The target is a protein-tyrosine-phosphatase.

Target sequence: MPRTPFNVLFVCLGNICRSPAGENIFRHLVESAELESKIHTDSAGTHDYQIGNAPDRRMKKTLQNRGIPSSGTARQFTEDDFLNYDLILTMDTDNYRHVTALDPDGSHRDKVIRFTDFCDDLDHQVTDVPDPYYGNGEGFEKVADMIEDGCQQLLAHVRKELS

Starting binder sequence: SESELFDEDIYRTMKGLIKSYERGKASREFLLKHLLGTYKIANENGWDDLKKKLYNALKKYFPDKDIDEELKKVL

This is the structural model for those sequences.
Amino acid sequence: MPRTPFNVLFVCLGNICRSPAGENIFRHLVESAELESKIHTDSAGTHDYQIGNAPDRRMKKTLQNRGIPSSGTARQFTEDDFLNYDLILTMDTDNYRHVTALDPDGSHRDKVIRFTDFCDDLDHQVTDVPDPYYGNGEGFEKVADMIEDGCQQLLAHVRKELS
Amino acid sequence: SESELFDEDIYRTMKGLIKSYERGKASREFLLKHLLGTYKIANENGWDDLKKKLYNALKKYFPDKDIDEELKKVL
Repeated sequence: MPRTPFNVLFVCLGNICRSPAGENIFRHLVESAELESKIHTDSAGTHDYQIGNAPDRRMKKTLQNRGIPSSGTARQFTEDDFLNYDLILTMDTDNYRHVTALDPDGSHRDKVIRFTDFCDDLDHQVTDVPDPYYGNGEGFEKVADMIEDGCQQLLAHVRKELS
Repeated sequence: SESELFDEDIYRTMKGLIKSYERGKASREFLLKHLLGTYKIANENGWDDLKKKLYNALKKYFPDKDIDEELKKVL
């Protein structure tokens, strides 16, 4: 019997751009499918330098223009997240390395997945969701496109796990 | 405007980076990379006071480096 709610966590570096975008886009899809009682989502960062800050205003505006609200405050990923989440999506290779370094015996390794594994578009079949923080404004649109792509297949995957 | 509040966000990021480094949680290399990137943001937005604060921080923590040359790599 699948647990309810099924808990999905997105992880990036600072928890202000990519992982909040993952959380909020996925939440929007979950709500649109009327599955909010069965699927919950959150985000966290591998580093502490942004703790307490809201999502990046540039990413927030990008999502707002797509009709997707953004909320939350940055927090750091901890070992407790392995216990509280059924699926942990890392946005890039460094995020994956930091998360798996907290799982030295590998007992949680099956739930740690690289986000881009869910992307279907050929242009998005790359190793990493790029960090848009230091780039120009176009980086935020590209990241949002990648995350919307991957979140479609992610929702389908989670629905299969619940069935 | 959202841009007026944004320079305060970038200043908070600068302070967070320095605090993380001083606590031993950020490496010296991490601090350098992200202070330079934060300077790039301030430069692109014309925030001269913040650029000055970032430049002074770069000089303080990396007196052994040519900060002007490092900035050329990211600007």

All structures and binding outcomes described here are computed, not measured.

If the starting binder is mutated by Gly16→Val/Ser20→His/His34→Glu, it is predicted to bind far less strongly. Originally, Gly16 grazes target Tyr49 and Ser20 hydrogen-bonds to target Asp48, both from helix 1, while His34 in helix 2 packs against and hydrogen-bonds to target Tyr134. The variant cannot be placed reliably on the target, and no single mutation can be blamed. The starting design remains the running best.

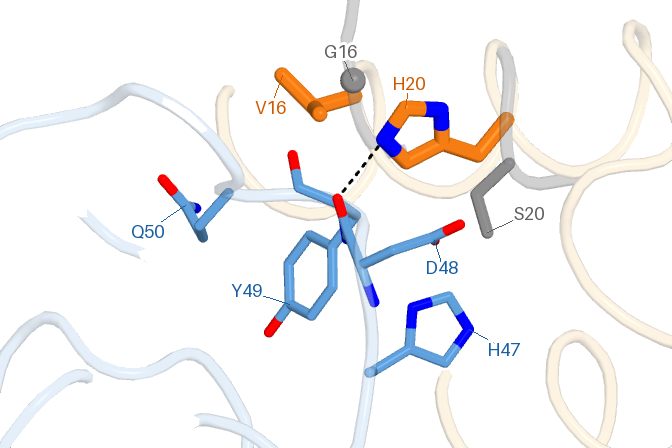
Binder mutations Ser20→His and Gly16→Val, with old side chains in gray, new ones in orange, and target His47, Asp48, Tyr49 and Gln50 in blue. Only one of the repeated predictions is pictured each time, with dashes for its possible hydrogen bonds; the text follows the consensus of the predictions, so the two can differ.

What Thr13→Asn does to predicted binding is weaken it. In helix 1, Thr13 rests against target Tyr49 and hydrogen-bonds to target Gln50 and Tyr133. Asparagine keeps the Tyr133 bond, but packs against Gln50 and bonds to target Asn53. Losing the Tyr49 packing and the Gln50 bond may outweigh these gains, even with binder Asp9 now leaning on target Arg57. Thr13 is retained.

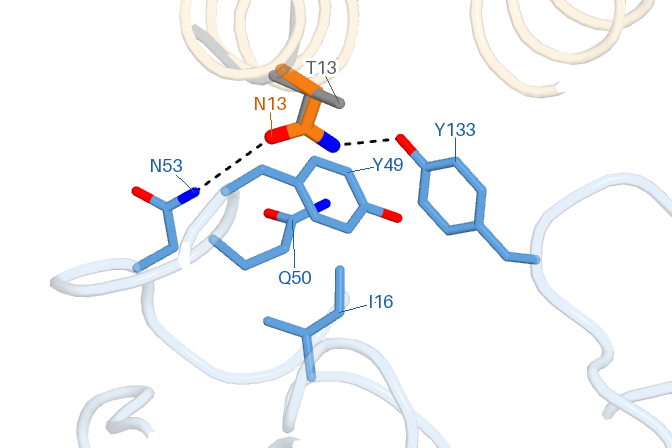
Binder Thr13→Asn among target Ile16, Tyr49, Gln50, Asn53 and Tyr133.

Introduced into the running best, His34→Met is a large setback for predicted binding. Methionine cannot reproduce the hydrogen bonding between the histidine ring and target Tyr134, and no dependable bound structure emerges. This suggests that a flexible nonpolar chain is a poor substitute for a polar ring here, and His34 stays.

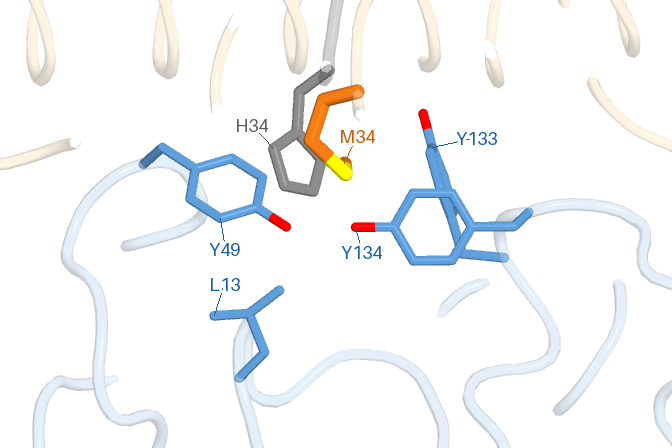
Binder His34→Met with target Leu13, Tyr49, Tyr133 and Tyr134.

If the binder carries Lys40→Trp, it is expected to bind about as strongly. Lys40, in helix 2, hydrogen-bonds to the backbone of target Tyr134, whereas tryptophan lies against target Tyr134 and Gly135. The broad indole surface may repay the lost bond. The mutation is not carried forward.

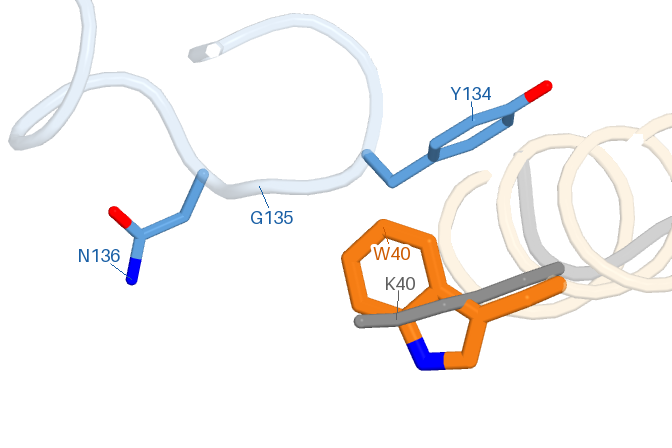
Binder Lys40→Trp beside target Tyr134, Gly135 and Asn136.

What Thr13→Gln/Ser20→Tyr/Lys40→Tyr does to modelled binding is weaken it greatly. The replaced residues all form hydrogen bonds: Thr13 to target Gln50 and Tyr133, Ser20 to target Asp48, and Lys40 to the backbone of target Tyr134. Larger side chains may not fit where threonine and serine sit, but the variant's binding mode is too uncertain to tell. It is set aside.

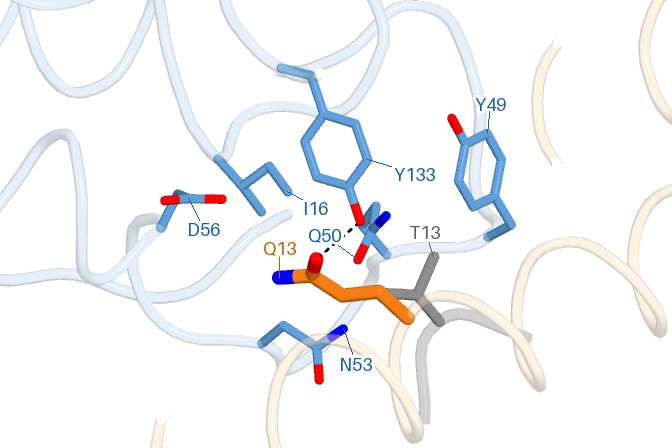
Binder Thr13→Gln with nearby target residues, including Tyr49, Gln50, Asn53 and Tyr133.

Introduced into helix 2, Thr38→Val is an improvement for predicted binding. Threonine only brushes target Tyr134, and valine lightly touches both target Tyr133 and Tyr134. Exchanging a hydroxyl for a methyl group preserves the branched shape and probably suits these aromatic neighbours better. The gain comes despite the loss of the backbone hydrogen bond from binder His34 to Tyr134. This variant becomes the running best.

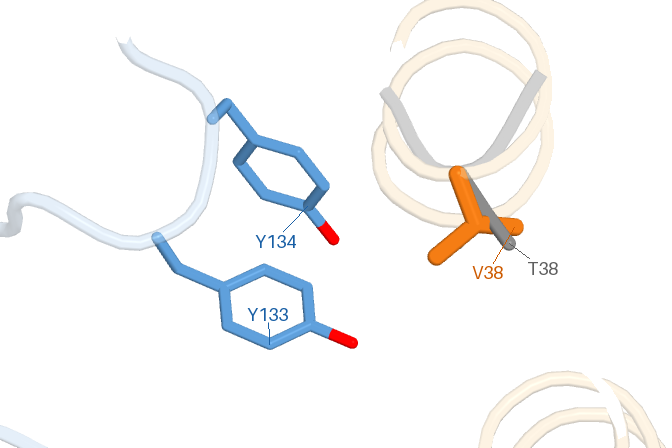
Binder Thr38→Val next to target Tyr133 and Tyr134.

If the new running best is mutated by Phe6→Tyr/Arg12→Tyr/Ile41→Tyr, it is predicted to bind much less strongly. Beforehand, Phe6 in helix 1 packs against target Arg57, Arg12 holds a like charge near that same arginine, and Ile41 in helix 2 sits against target Tyr133 and Tyr134. No credible complex is obtained afterwards. Any relief of charge repulsion is apparently outweighed, although the individual effects cannot be separated, and none of the mutations is kept.

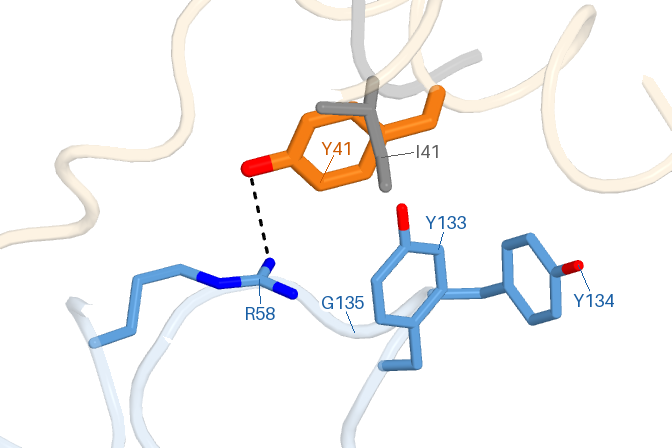
Binder Ile41→Tyr with target Arg58, Tyr133, Tyr134 and Gly135.

What Glu8→Gly does to predicted binding is leave it essentially as is. Neither residue makes lasting contact with the target from this helix 1 position, so the side chain seems dispensable to the interface. The running best keeps Glu8.

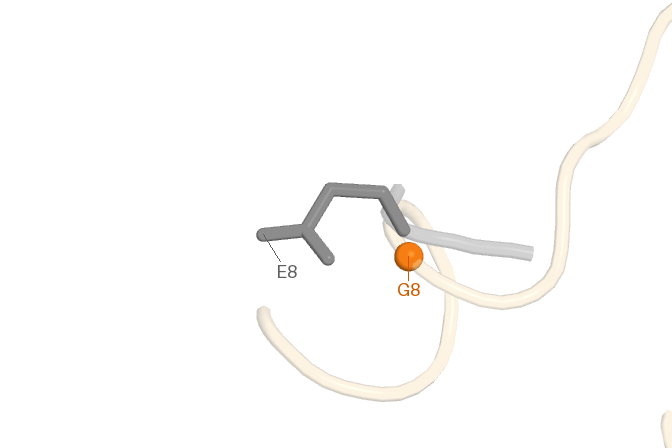
Binder Glu8→Gly, with no target residue close enough to be drawn.

Introduced together, Ile18→Val/Leu36→Ala/Trp47→Phe is a large improvement for computed binding. These binder positions lie in helix 1, helix 2 and a loop, respectively, and none steadily contacts the target before or after. Binder His34 regains its backbone hydrogen bond to target Tyr134, but the contacts do not explain so large a gain. The smaller side chains may let the helices settle differently, with no one mutation identifiable as the cause. All three join Val38 in the running best.

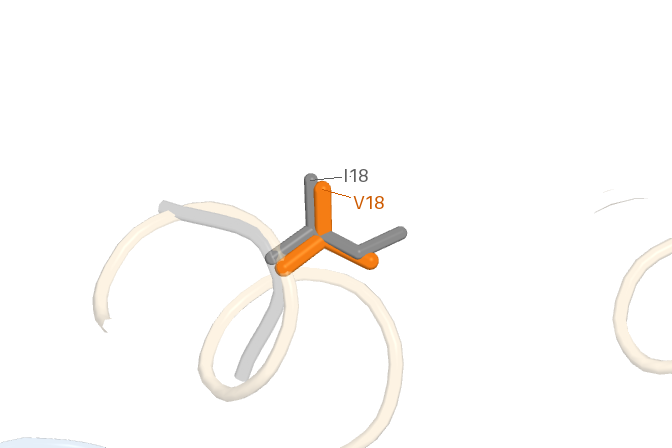
Binder Ile18→Val, which has no target residue near enough to show.

If this binder receives Arg12→Gln/Leu17→Gly/Glu44→Asn, it is expected to bind far less strongly. Gln12 removes the like charge near target Arg57, and Asn44 in helix 2 hydrogen-bonds to target Asn136, where glutamate only skimmed target Gly135. In helix 1, however, Gly17 gives up most of the leucine's contact with target Tyr49. Binder His34 now packs against Tyr49, losing its packing and backbone bond with target Tyr134. Lost nonpolar surface and glycine's tendency to loosen helices are plausible causes, though neither is isolated. The variant is dropped.

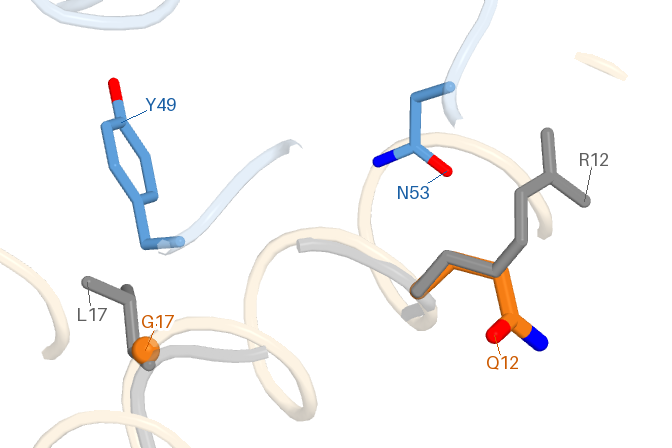
Binder Leu17→Gly and Arg12→Gln with target Tyr49 and Asn53.

What Asp9→Tyr/Phe30→Ile/Lys40→Tyr does to predicted binding is weaken it sharply. In the running best, Asp9 in helix 1 forms a salt bridge with target Arg57, Phe30 in helix 2 nestles against target Leu13, His47 and Tyr49, and Lys40 bonds to the backbone of target Tyr134. The variant alters all these sites at once and has no well-defined position on the target. It is not kept.

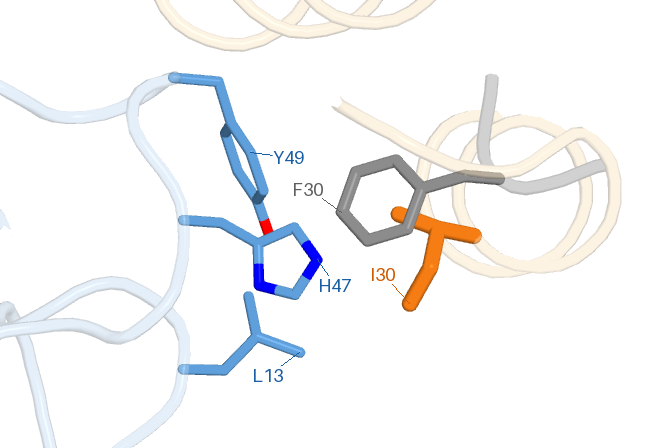
Binder Phe30→Ile facing target Leu13, His47 and Tyr49.

Introduced into the running best, Val38→Ala is a setback for modelled binding. In this background Val38 packs against target Tyr134, which alanine scarcely reaches. Together with the earlier gain over threonine, this suggests that the position needs some bulk as well as nonpolar character. Val38 stays.

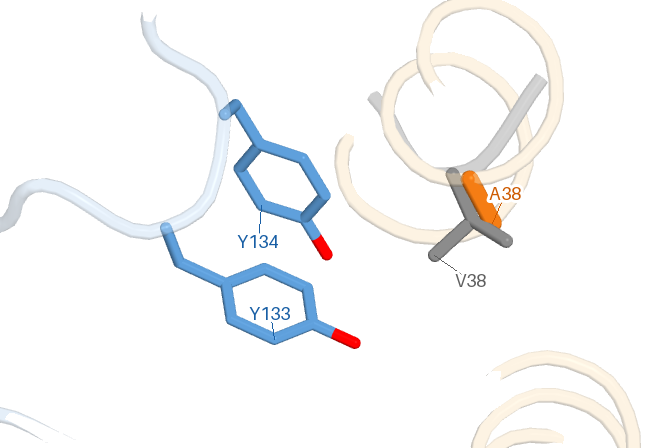
Binder Val38→Ala beside target Tyr133 and Tyr134.

If the binder is mutated by Asp9→Asn/Phe30→Glu/Lys40→Asn, it is predicted to bind much less strongly. Asn9 lacks the charge that paired with target Arg57, Glu30 puts a carboxylate where a ring met target Leu13, His47 and Tyr49, and Asn40 may be too short to reach the backbone of target Tyr134. Any of these could contribute, but no trustworthy complex is available to show the new contacts. The running best is unchanged.

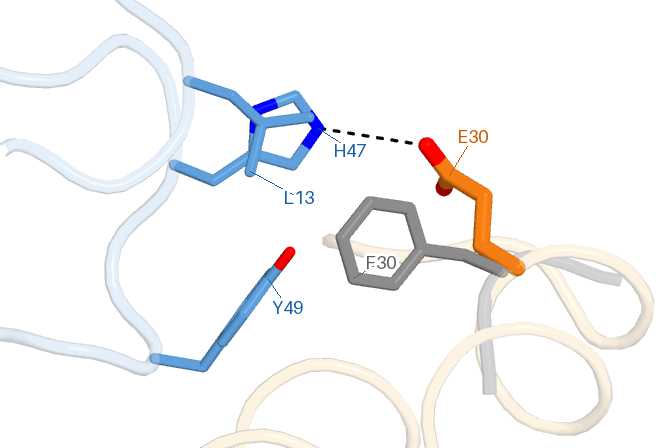
Binder Phe30→Glu with target Leu13, His47 and Tyr49.

What Lys25→Arg does to computed binding is leave it about the same. Lys25, in a binder loop, lies against target Asp48, and arginine keeps that contact while adding a salt bridge. The ion pair may yield little once the cost of displacing water is paid. The mutation is not adopted.

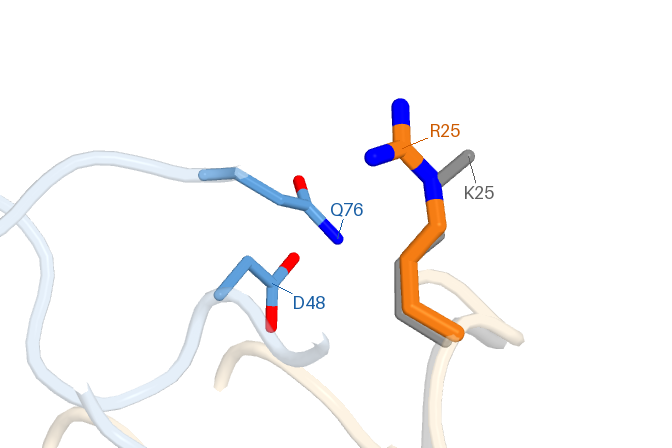
Binder Lys25→Arg near target Asp48 and Gln76.

Introduced as a set, Leu5→Trp/Asp9→Ala/Gly37→Ile is a major setback for predicted binding. In helix 1, Trp5 only grazes target Arg57, against which leucine packed, and Ala9 loses the salt bridge to it. In helix 2, Ile37 packs against target Tyr133 and Tyr134, where glycine hardly touched the latter. Binder Lys25 also loses its packing with target Asp48, and binder His34 its backbone bond to Tyr134. These losses apparently outweigh both the new packing and the separation of binder Arg12 from Arg57. The variant is discarded.

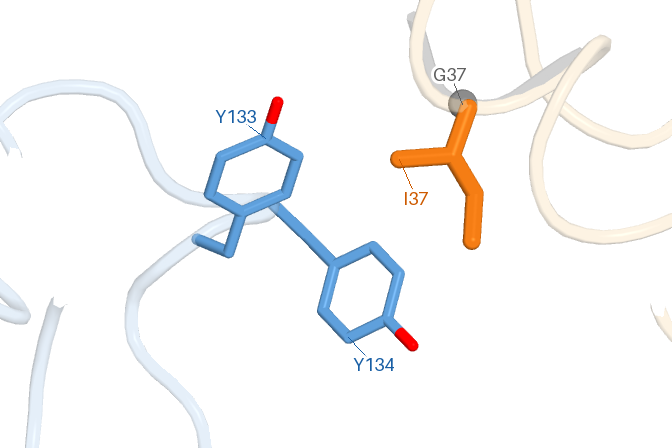
Binder Gly37→Ile alongside target Tyr133 and Tyr134.

If the binder carries Ala26→Met, it is expected to bind about as strongly. Alanine at this loop position just reaches target His47, whereas methionine packs against target Tyr49. Neighbouring binder Lys25 loses its contact with target Asp48, so gain and loss may cancel. Ala26 is retained.

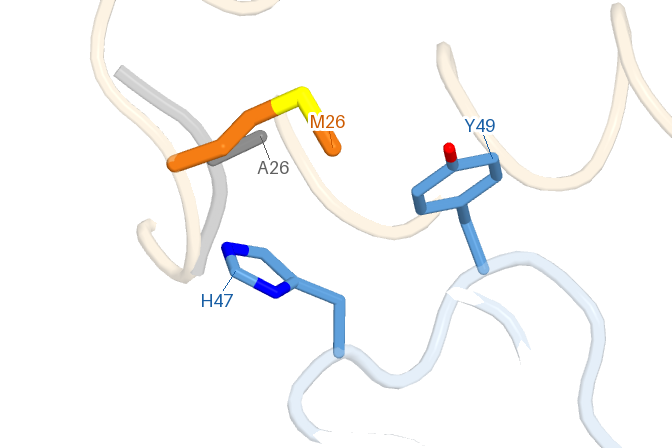
Binder Ala26→Met with target His47 and Tyr49.

What Ile41→Arg does to modelled binding is weaken it severely. Isoleucine offers a nonpolar surface to target Tyr133 and Tyr134. Arginine keeps the Tyr133 packing, adds a hydrogen bond to it and forms a salt bridge with target Asp56, but it leaves Tyr134 and presses against the positively charged target Arg58. Repulsion and lost aromatic packing probably cost more than the new polar contacts return. Ile41 stays.

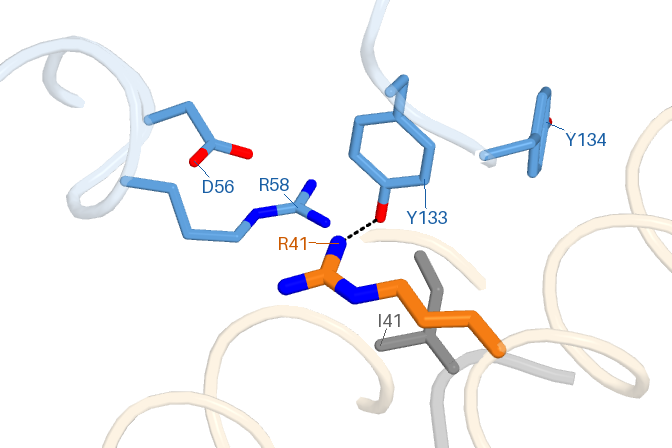
Binder Ile41→Arg among target Asp56, Arg58, Tyr133 and Tyr134.

Introduced alone, Phe30→Thr is a large setback for predicted binding. The phenyl ring spans target Leu13, His47 and Tyr49, while the small, polar threonine holds no persistent contact. Binder Thr13 also loses its packing with Tyr49, and binder His34 exchanges its backbone bond to target Tyr134 for a hydrogen bond to Tyr49. Added packing of binder Asp9 against target Arg57 does not compensate. Phe30 thus appears to be an anchor, consistent with the combined variants containing Ile30 or Glu30, and it is kept.

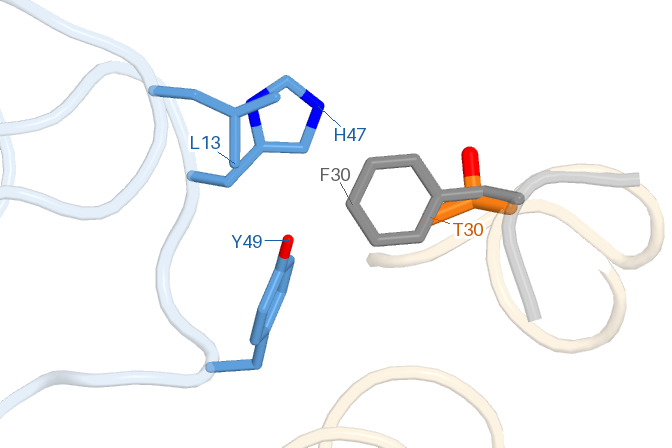
Binder Phe30→Thr opposite target Leu13, His47 and Tyr49.

If the running best is mutated by Val38→Leu, it is predicted to bind about as strongly. Packing at this position shifts from target Tyr134 to target Tyr133, and binder Arg12 gains contact with target Asn53. A medium-sized aliphatic side chain seems to serve against either ring. Val38 is retained.

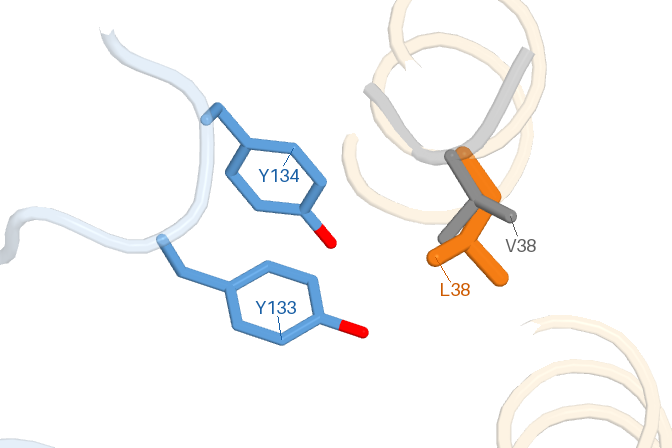
Binder Val38→Leu with target Tyr133 and Tyr134.

The best design overall carries Ile18→Val/Leu36→Ala/Thr38→Val/Trp47→Phe. Its interface is modelled with confidence, and it is predicted to bind far more strongly than the starting design.

Final binder sequence: SESELFDEDIYRTMKGLVKSYERGKASREFLLKHLAGVYKIANENGFDDLKKKLYNALKKYFPDKDIDEELKKVL

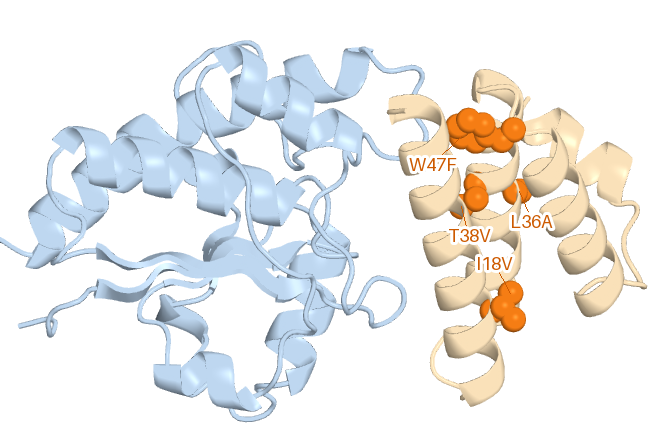
The whole final complex, with the target in pale blue, the binder in pale orange and the side chains that differ from the start as orange spheres.

The predictions favor a binder that fits closely around target Tyr49, Tyr133 and Tyr134. Single mutations support an aromatic ring at binder position 30 against target Leu13, His47 and Tyr49, and a threonine at 13 that combines packing with hydrogen bonds to target Gln50 and Tyr133. Around target Tyr133 and Tyr134, they support a hydrogen-bonding histidine at binder position 34, valine or leucine at 38, and a nonpolar isoleucine at 41.

Less direct evidence, from contacts and combined mutations, favors keeping binder Leu5, Phe6 and the acidic Asp9 at target Arg57 and Arg58, binder Leu17 at target Tyr49, and binder Ser20 at target Asp48. Away from the interface, the binder's smaller Val18, Ala36 and Phe47 are favored as a group, whereas the single mutations at 8, 25, 26 and 40 make little difference. The predictions argue against shrinking the side chains at binder positions 30 and 38, replacing the polar ring at 34, or placing a positive charge at 41 beside target Arg58. An added salt bridge or hydrogen bond does not by itself improve predicted binding, particularly when packing against the target's tyrosines is lost in exchange.